Designing a minibinder against a BON domain-containing protein

The surface that this binder covers on its target, a BON domain-containing protein, is mostly helical and rich in arginine, with leucine, isoleucine and alanine among the charges. The binder has 63 residues and meets that surface with both strands and helices.

The target sequence: MTLTERIALPSDGGQTASGAEIRRGAEGILSWLLRSPADDIRISVEPDGRVVLEGTLQHDHQRRIIERRMLSLAQVVSVDNRILVPTAACPEDLREQLLAALRSDEVIDPSRIYVTTYGTTVHLDGTVPSPEQRALAGRVILRHPAVHDLRNNLRILRSYL

The starting binder: MIIEYDPYIEEVYVLMEDGEWVPVFDIIKNNPKLFKIYAQALDKYRDDPDGMSKYVEKYILNQ

Predicted starting complex, target first:
């Protein structure tokens, strides 16, 4: 029932420190990333330092983070990322939900913000008066569970030009 | 300090005590000076994950 029970490392007949170190690093990475019973990742470490990742994650950003972190582990040579991320059905009114979220934020003026949705990818276009408002608008969008990717194309236009 | 940047969601994570990853935004959101620097960095380093991680470590978290 622990994260360790979800990790399968092949027995290679060698009890090397490098294999054990990779496994410990992988467990640390997965302890943070596996947030749902539907998340199910297997890690296989091959003798040449190739790490194979298999299973499912619920969000694409989790898949990208685990690959990057695995590549940063000492003695990992390569990562073969076979993790699947299910295509979630987007609400038919996702754009309207995101606009409502932007309007409910007291700092953001959404009147010059345009939201476009392509499945689970959201594009923000238009203008905001500061980098802070650009960042906050992006975070409002990313709070929605159906949003997996954001292209934040908001431009900075100071309101006192 | 171990830092990861995911440019597709514009999120930077730092590994706190072993195994707990925290968004940098949650650490600095109540510091206006640091938040301004962070927001500018998100735009500047959107295609440079290693640069973003190093910048955040040096100028935002190295206190």
């Amino acid at each position: 029932m622990t994260l360790t029970e979800r990790i399968a490392l092949p027995s290679d007949g060698g009890q090397t420190a490098s294999g054990a170190e990779i496994r410990r690093g992988a467990e640390g990475i997965l302890s943070w990333l596996l947030r749902s019973p539907a998340d199910d990742i297997r890690i296989s470490v091959e003798p040449d330092g190739r790490v194979v990742l298999e299973g499912t994650l619920q969000h694409d950003h989790q898949r990208r983070i685990i690959e990057r972190r695995m590549l940063s582990l000492a003695q990992v040579v390569s990562v073969d990322n076979r993790i699947l991320v299910p295509t979630a059905a987007c609400p038919e009114d996702l754009r309207e939900q995101l606009l409502a979220a932007l309007r409910s934020d007291e700092v953001i003026d959404p009147s010059r913000i345009y939201v476009t949705t392509y499945g689970t990818t959201v594009h923000l276009d238009g203008t905001v008066p500061s980098p802070e408002q650009r960042a906050l608008a992006g975070r409002v969008i990313l709070r929605h569970p159906a949003v997996h990717d954001l292209r934040n194309n908001l431009r900075i236009l100071r309101s006192y030009l | 300090m171990i830092i990861e940047y995911d440019p597709y969601i514009e999120e930077v994570y730092v590994l706190m005590e072993d195994g707990e990853w925290v968004p940098v935004f949650d650490i600095i959101k109540n510091n206006p000076k640091l938040f301004k620097i962070y927001a500018q960095a998100l735009d500047k380093y959107r295609d440079d994950p290693d640069g973003m991680s190093k910048y955040v470590e040096k100028y935002i978290l190295n206190q």

At the outset, the binder's first strand faces the target's Arg64, Arg68 and Arg69, while its first two helices face the target helix carrying Pro131 through Arg139. All structures here are computer predictions, and each outcome is calculated from the modelled interface rather than measured. Every mutant is made from and compared with the template, meaning the best design so far.

1. Q: What does Ala39Val do in the binder's second helix?

A: The mutant ranks lower than the starting design. Ala39 rests against the target's Pro131 and Glu132, and with valine the binder has no reliable placement. The branched side chain may be too bulky for this spot, or less comfortable in a helix.

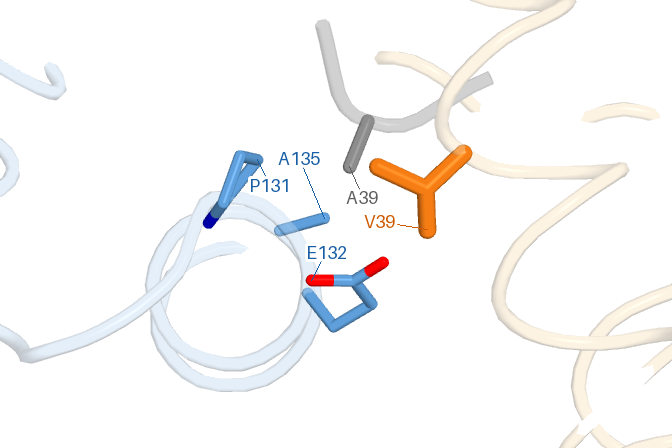
Ala39Val beside the target's Pro131, Glu132 and Ala135, with the old side chain gray, the new one orange and target residues blue. Only one of the repeated predictions is pictured each time, with dashes for its possible hydrogen bonds; the description keeps to bonds found in a majority of the models.

2. Q: How does the binder respond to Asp6Glu in its first strand together with Phe35Leu in its second helix?

A: The pair is expected to reduce affinity. Asp6 forms a salt bridge with the target's Arg64, and Phe35 lies against the target's Glu132, Ala135 and Leu136. A longer acid or a smaller hydrophobic group could disturb that fit, but the mutant's pose is uncertain and neither swap can be singled out.

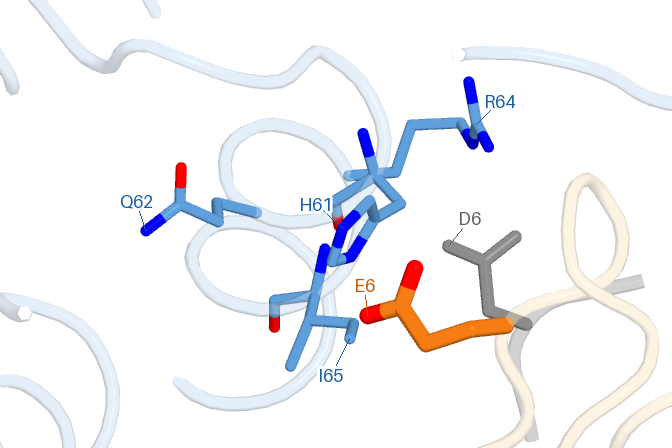
Asp6Glu, overlaid on the template's pose, near the target's His61, Gln62, Arg64 and Ile65.

3. Q: What about Glu20Lys in the third strand, combined with Phe25Leu in the first helix?

A: This mutant underperforms in silico. Glu20 has no lasting contact with the target, whereas the Phe25 ring leans on the target's Leu136 and Arg139. The new complex is too uncertain to show what either replacement does.

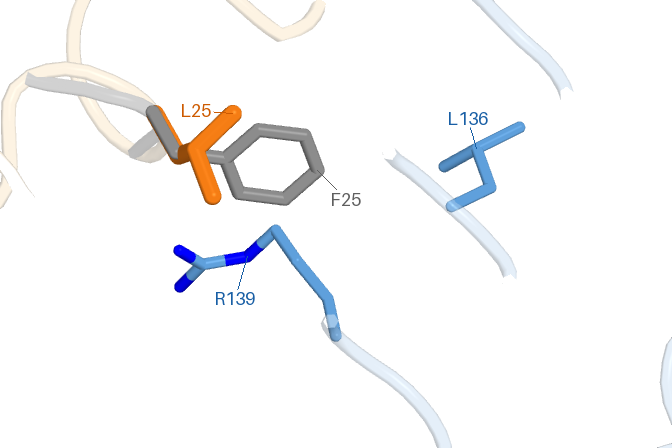
Phe25Leu, overlaid on the template's pose, with the target's Leu136 and Arg139.

4. Q: And what does Phe25Leu do alone?

A: It gives a predicted loss, so the starting design suffers from this swap even without Glu20Lys. No dependable pose emerges. In this setting, leucine may be unable to replace the ring's packing against the target's Leu136 and Arg139.

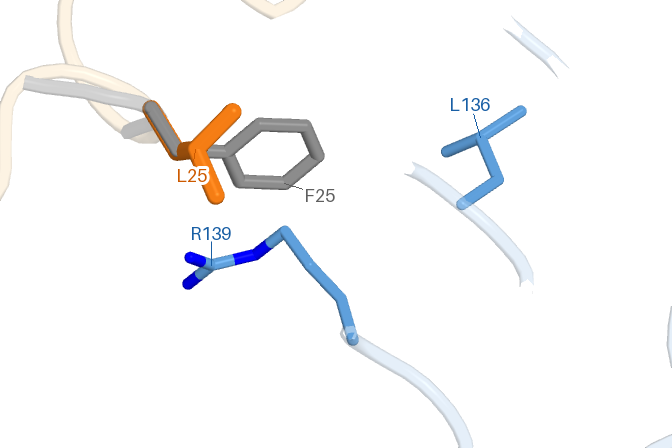
The single swap Phe25Leu on the template's pose, beside the target's Leu136 and Arg139.

5. Q: What follows when Asp43Asn removes a charge from the second helix?

A: The modelled interaction gets weaker. Asp43 only grazes the target's Arg134, and the mutant cannot be placed reliably, so direct contacts explain little. Longer-range attraction between the acid and this positive surface may matter.

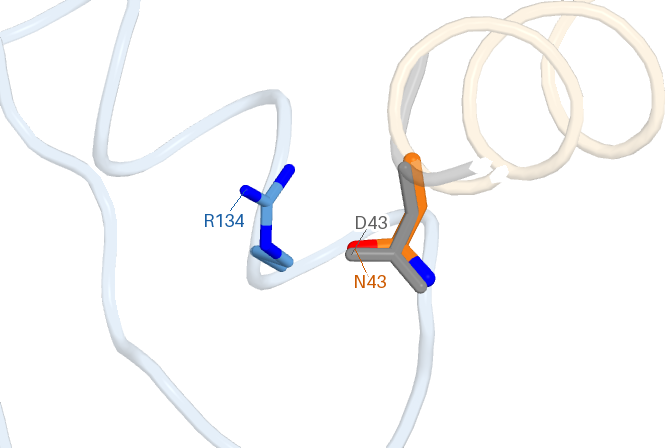
Asp43Asn on the template's pose, near the target's Arg134.

6. Q: Suppose Glu10Lys reverses a charge in the second strand. What then?

A: The design ranks lower. Glu10 makes a salt bridge with the target's Arg134, and lysine would set one positive charge against another. That repulsion is a plausible cause, although the mutant's own pose is doubtful.

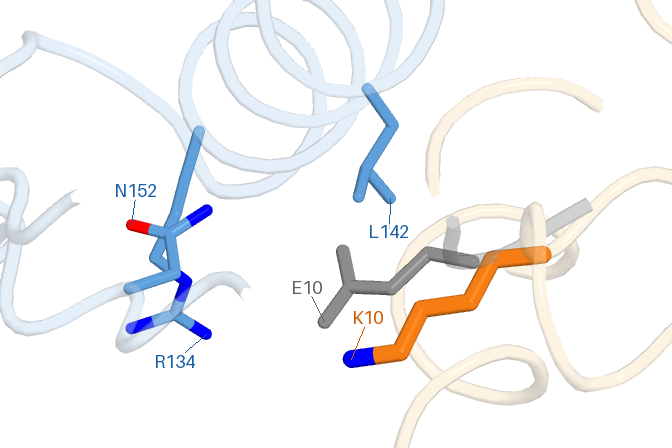
Glu10Lys with the target's Arg134, Leu142 and Asn152.

7. Q: How do Pro23Ile in the third strand and Arg46Leu in a loop fare together?

A: They bring a predicted loss, and the starting design remains the template. Pro23 only brushes the target's Arg139, while Arg46 sits near the like charge of the target's Arg134. Removing that repulsion might seem helpful, but with simultaneous swaps and no trustworthy pose, the cause stays open.

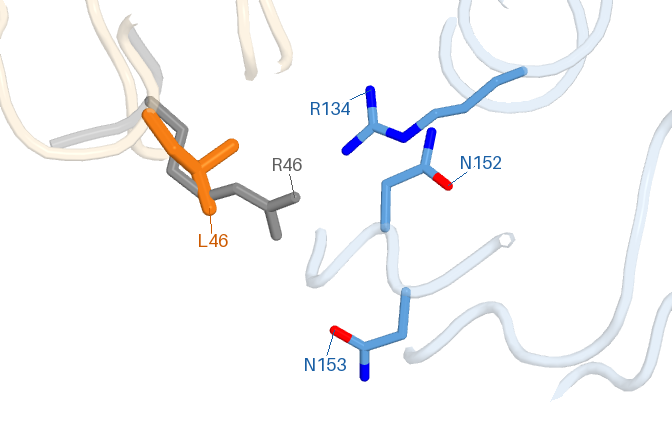
Arg46Leu on the template's pose, near the target's Arg134, Asn152 and Asn153.

8. Q: What happens with Glu11Met in the second strand?

A: It is expected to enhance affinity greatly, and this mutant becomes the template. Glu11 forms a salt bridge with the target's Arg139; methionine instead lies against both Arg139 and Leu142. Arginine has a hydrocarbon stem beneath its charged tip, so a flexible nonpolar side chain probably suits this patch.

Contacts change elsewhere too. The binder's Asp6 and Tyr13 engage the target's His61, and its Glu4 reaches the target's Leu33. Among the contacts given up is a backbone hydrogen bond between the binder's Tyr8 and the target's Leu150.

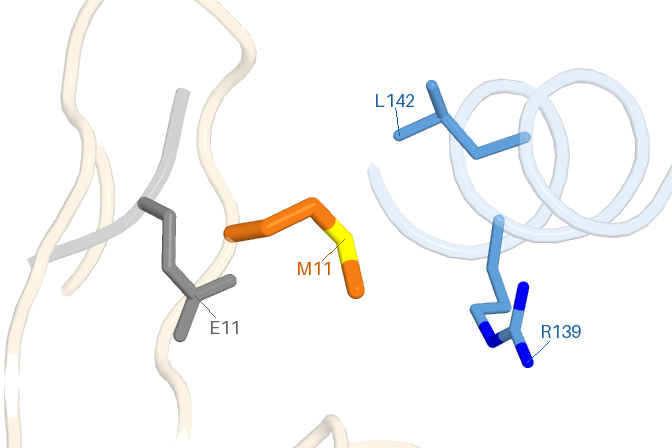
Glu11Met with the target's Arg139 and Leu142.

9. Q: With Met11 in place, what does Phe35Leu do?

A: The mutant ranks far lower. In this template Phe35 rests on the target's Glu132, and with leucine no convincing complex is predicted. The larger ring may be needed here to seat the binder's second helix.

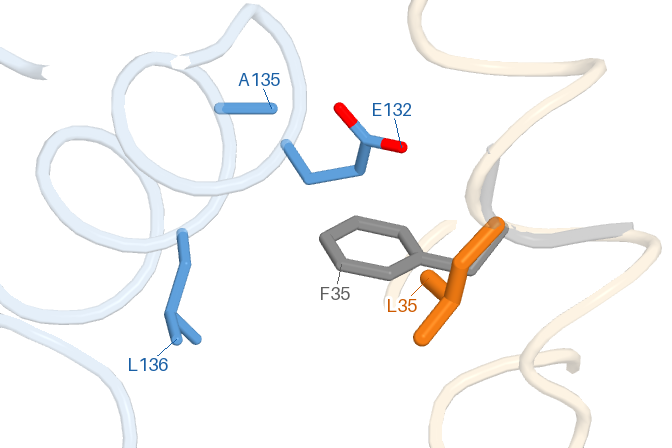
Phe35Leu on the template's pose, beside the target's Glu132, Ala135 and Leu136.

10. Q: How does the same template take Pro23Met?

A: The predicted loss is large. Pro23 hardly reaches the target's Arg139, and the methionine mutant has no settled placement, so the contacts offer no explanation. Proline restricts the backbone and might help shape this part of the binder.

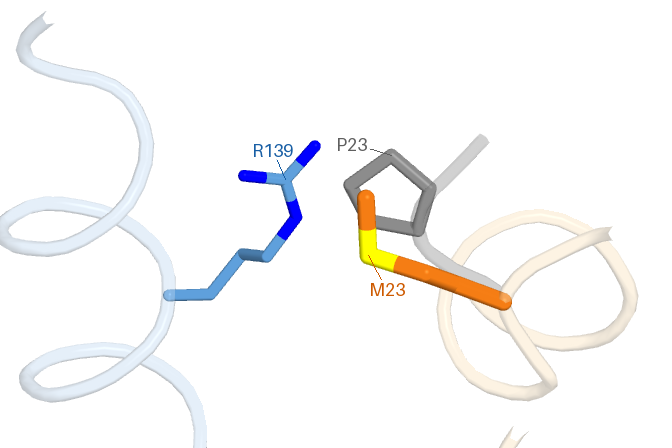
Pro23Met near the target's Arg139.

11. Q: What comes of Glu17Pro in a binder loop?

A: The modelled interaction gets much weaker. Glu17 makes only glancing contact with the target's Arg35, and proline finds no steady partner. The binder shifts: its Ile2 leaves the target's Trp32, and its Glu4 leaves the target's Leu33 and Ile65. New contacts, including binder Trp21 against target Trp32, apparently do not compensate.

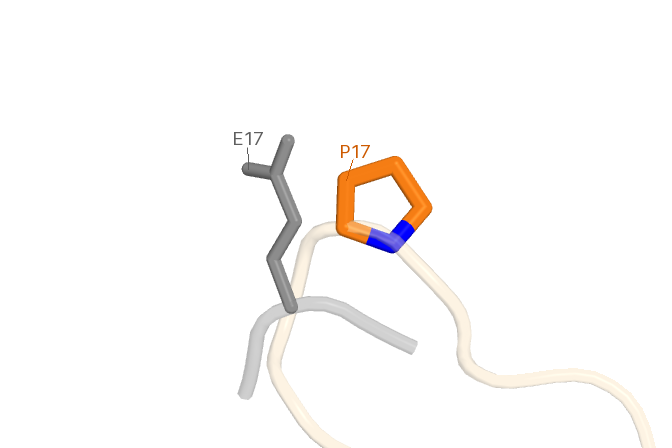
Glu17Pro, with the old binder overlaid on the new pose and no target residue close enough to draw.

12. Q: What if Pro23Met and Phe25Leu are made together?

A: The pair outperforms the template in silico, and both swaps are carried forward. Where proline only skims the target's Arg139, Met23 reaches the target's Leu142 and Arg143. Leu25 stays against Arg139, adds a backbone hydrogen bond to it, and touches the target's Ala135 in place of Leu136.

Pro23Met alone ranks far lower on the same template, which suggests that these neighbours depend on each other, perhaps because leucine leaves room for methionine. The lone Phe25Leu mutant lacks Met11, so it cannot tell us what leucine alone would do here.

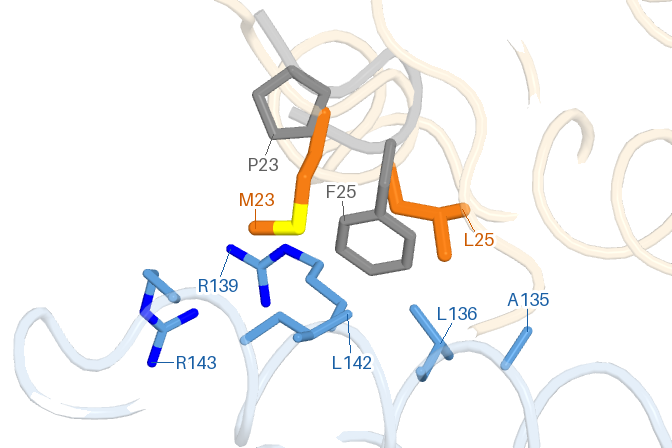
Phe25Leu and Pro23Met with the target's Ala135, Leu136, Arg139, Leu142 and Arg143.

13. Q: How does Phe35Leu fare alongside Met11, Met23 and Leu25?

A: It now gives a predicted gain and joins the template. Phe35 at this stage touches the target's Leu136, whereas leucine touches both Glu132 and Leu136. The binder's Tyr8 also regains contact with the target's Asp149, although Leu25 loses its backbone hydrogen bond. Since the same swap ranks far lower before positions 23 and 25 change, those swaps probably alter the space available to it.

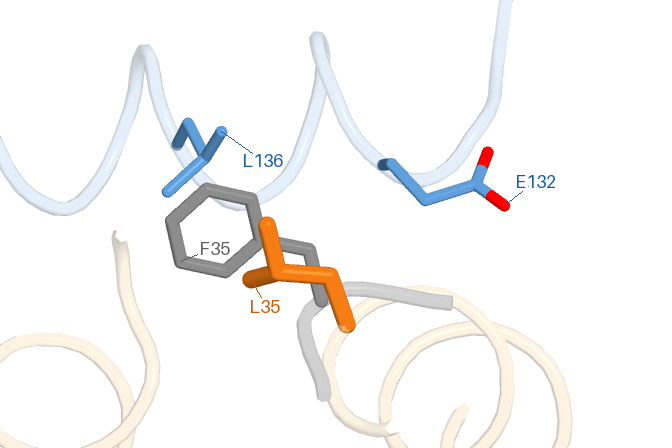
Phe35Leu with the target's Glu132 and Leu136.

14. Q: What is the effect of Glu17Gln, which exchanges the loop's acid for an amide?

A: It is expected to reduce affinity sharply. Glu17 has just a marginal contact with the target's Arg35 and glutamine has no persistent one, which hardly explains so large an effect. Both glutamine and proline remove a negative charge here, so attraction at a distance may contribute.

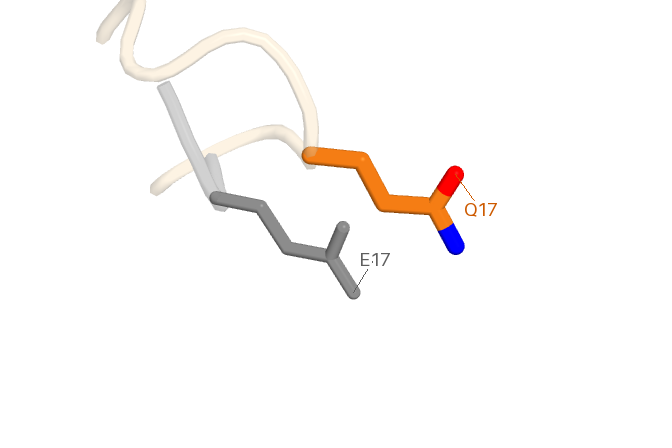
Glu17Gln, with the old binder overlaid on the new pose and no target residue within drawing range.

15. Q: Where do Glu10Asn and Leu25Asn together leave the design?

A: It ranks far lower than the template. Asparagine cannot reproduce the salt bridge from Glu10 to the target's Arg134, and it is a polar substitute for Leu25 against the target's Ala135 and Arg139. Either change could matter, and there is no reliable pose to separate them.

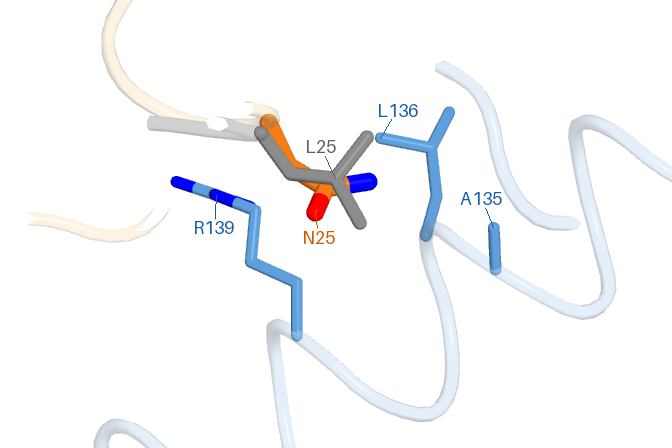
Leu25Asn on the template's pose, beside the target's Ala135, Leu136 and Arg139.

16. Q: What does Leu25Asn do when Glu10 is left in place?

A: It underperforms by a wide margin in silico. Leucine's contacts with the target's Ala135 and Arg139 disappear, asparagine makes no stable replacements, and the binder adopts a different pose. This swap is enough for a large predicted loss, suggesting that position 25 needs nonpolar bulk.

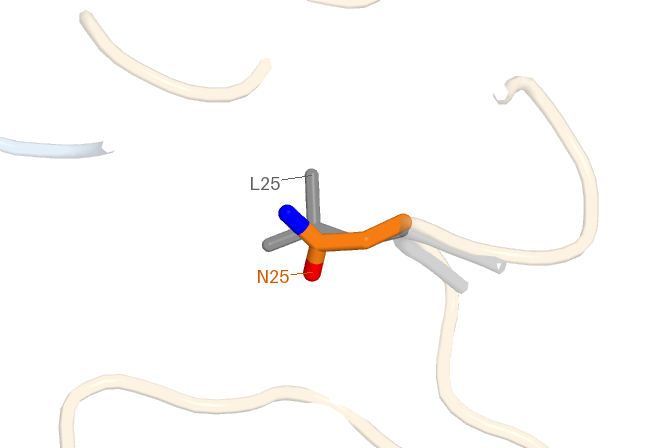
Leu25Asn, with the old binder overlaid on the new pose and no target residue near enough to show.

17. Q: What happens when Glu4Asp shortens an acid in the first strand?

A: The modelled interaction becomes far weaker, and the template stands. Glu4 forms salt bridges with the target's Arg68 and Arg69 while lying against its Leu33 and Ile65. Aspartate keeps the charge but probably lacks the reach to do both jobs, though its pose is too uncertain to confirm this.

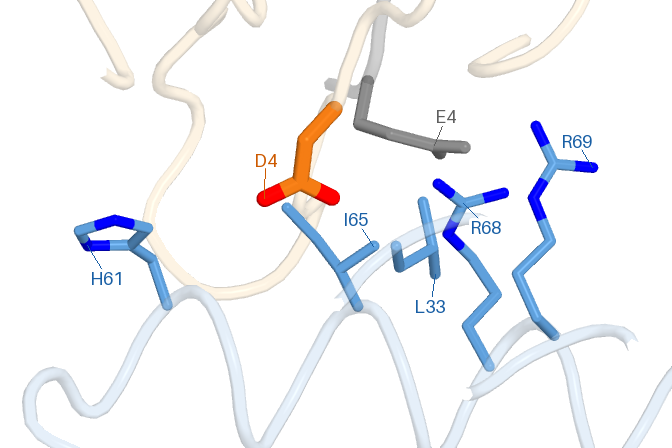
Glu4Asp on the template's pose, among the target's Leu33, His61, Ile65, Arg68 and Arg69.

The best design overall is mutant 13, which carries Glu11Met, Pro23Met, Phe25Leu and Phe35Leu. It ranks far higher than the start, and its interface is predicted with confidence.

Its sequence: MIIEYDPYIEMVYVLMEDGEWVMVLDIIKNNPKLLKIYAQALDKYRDDPDGMSKYVEKYILNQ

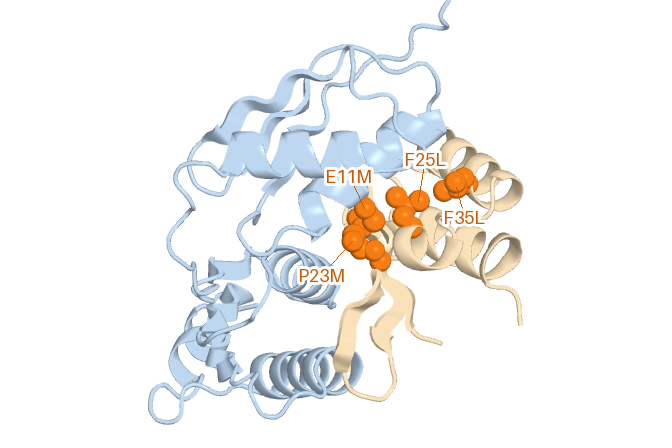
The whole final complex, with the target pale blue, the binder pale orange and the side chains that differ from the start as orange spheres.

What, then, does this target want from a binder? The predictions favor acids that can reach its arginines. The binder's Glu4 and Asp50 pair with the target's Arg68 and Arg69, Asp6 with Arg64, Glu10 with Arg134, and Asp26 with Arg139 and Arg143. The binder's aromatic Tyr13 and Trp21 also meet the target around His61, although no swap tests them.

Along the target helix from Pro131 to Arg143, the predictions favor closely fitted nonpolar side chains: methionine at binder positions 11 and 23, leucine at 25 and 35, and a small alanine at 39. Position 11 shows that packing against an arginine and its hydrophobic neighbour can outrank a salt bridge. The choices at 23, 25 and 35 are favored only in context, since each ranks lower when made alone on an earlier template.

The predictions argue against shortening the binder's Glu4, reversing the charge of Glu10, putting asparagine at 25 or enlarging Ala39 to valine. They also favor keeping its Glu17 and Asp43 acidic, however little those residues appear to touch the target.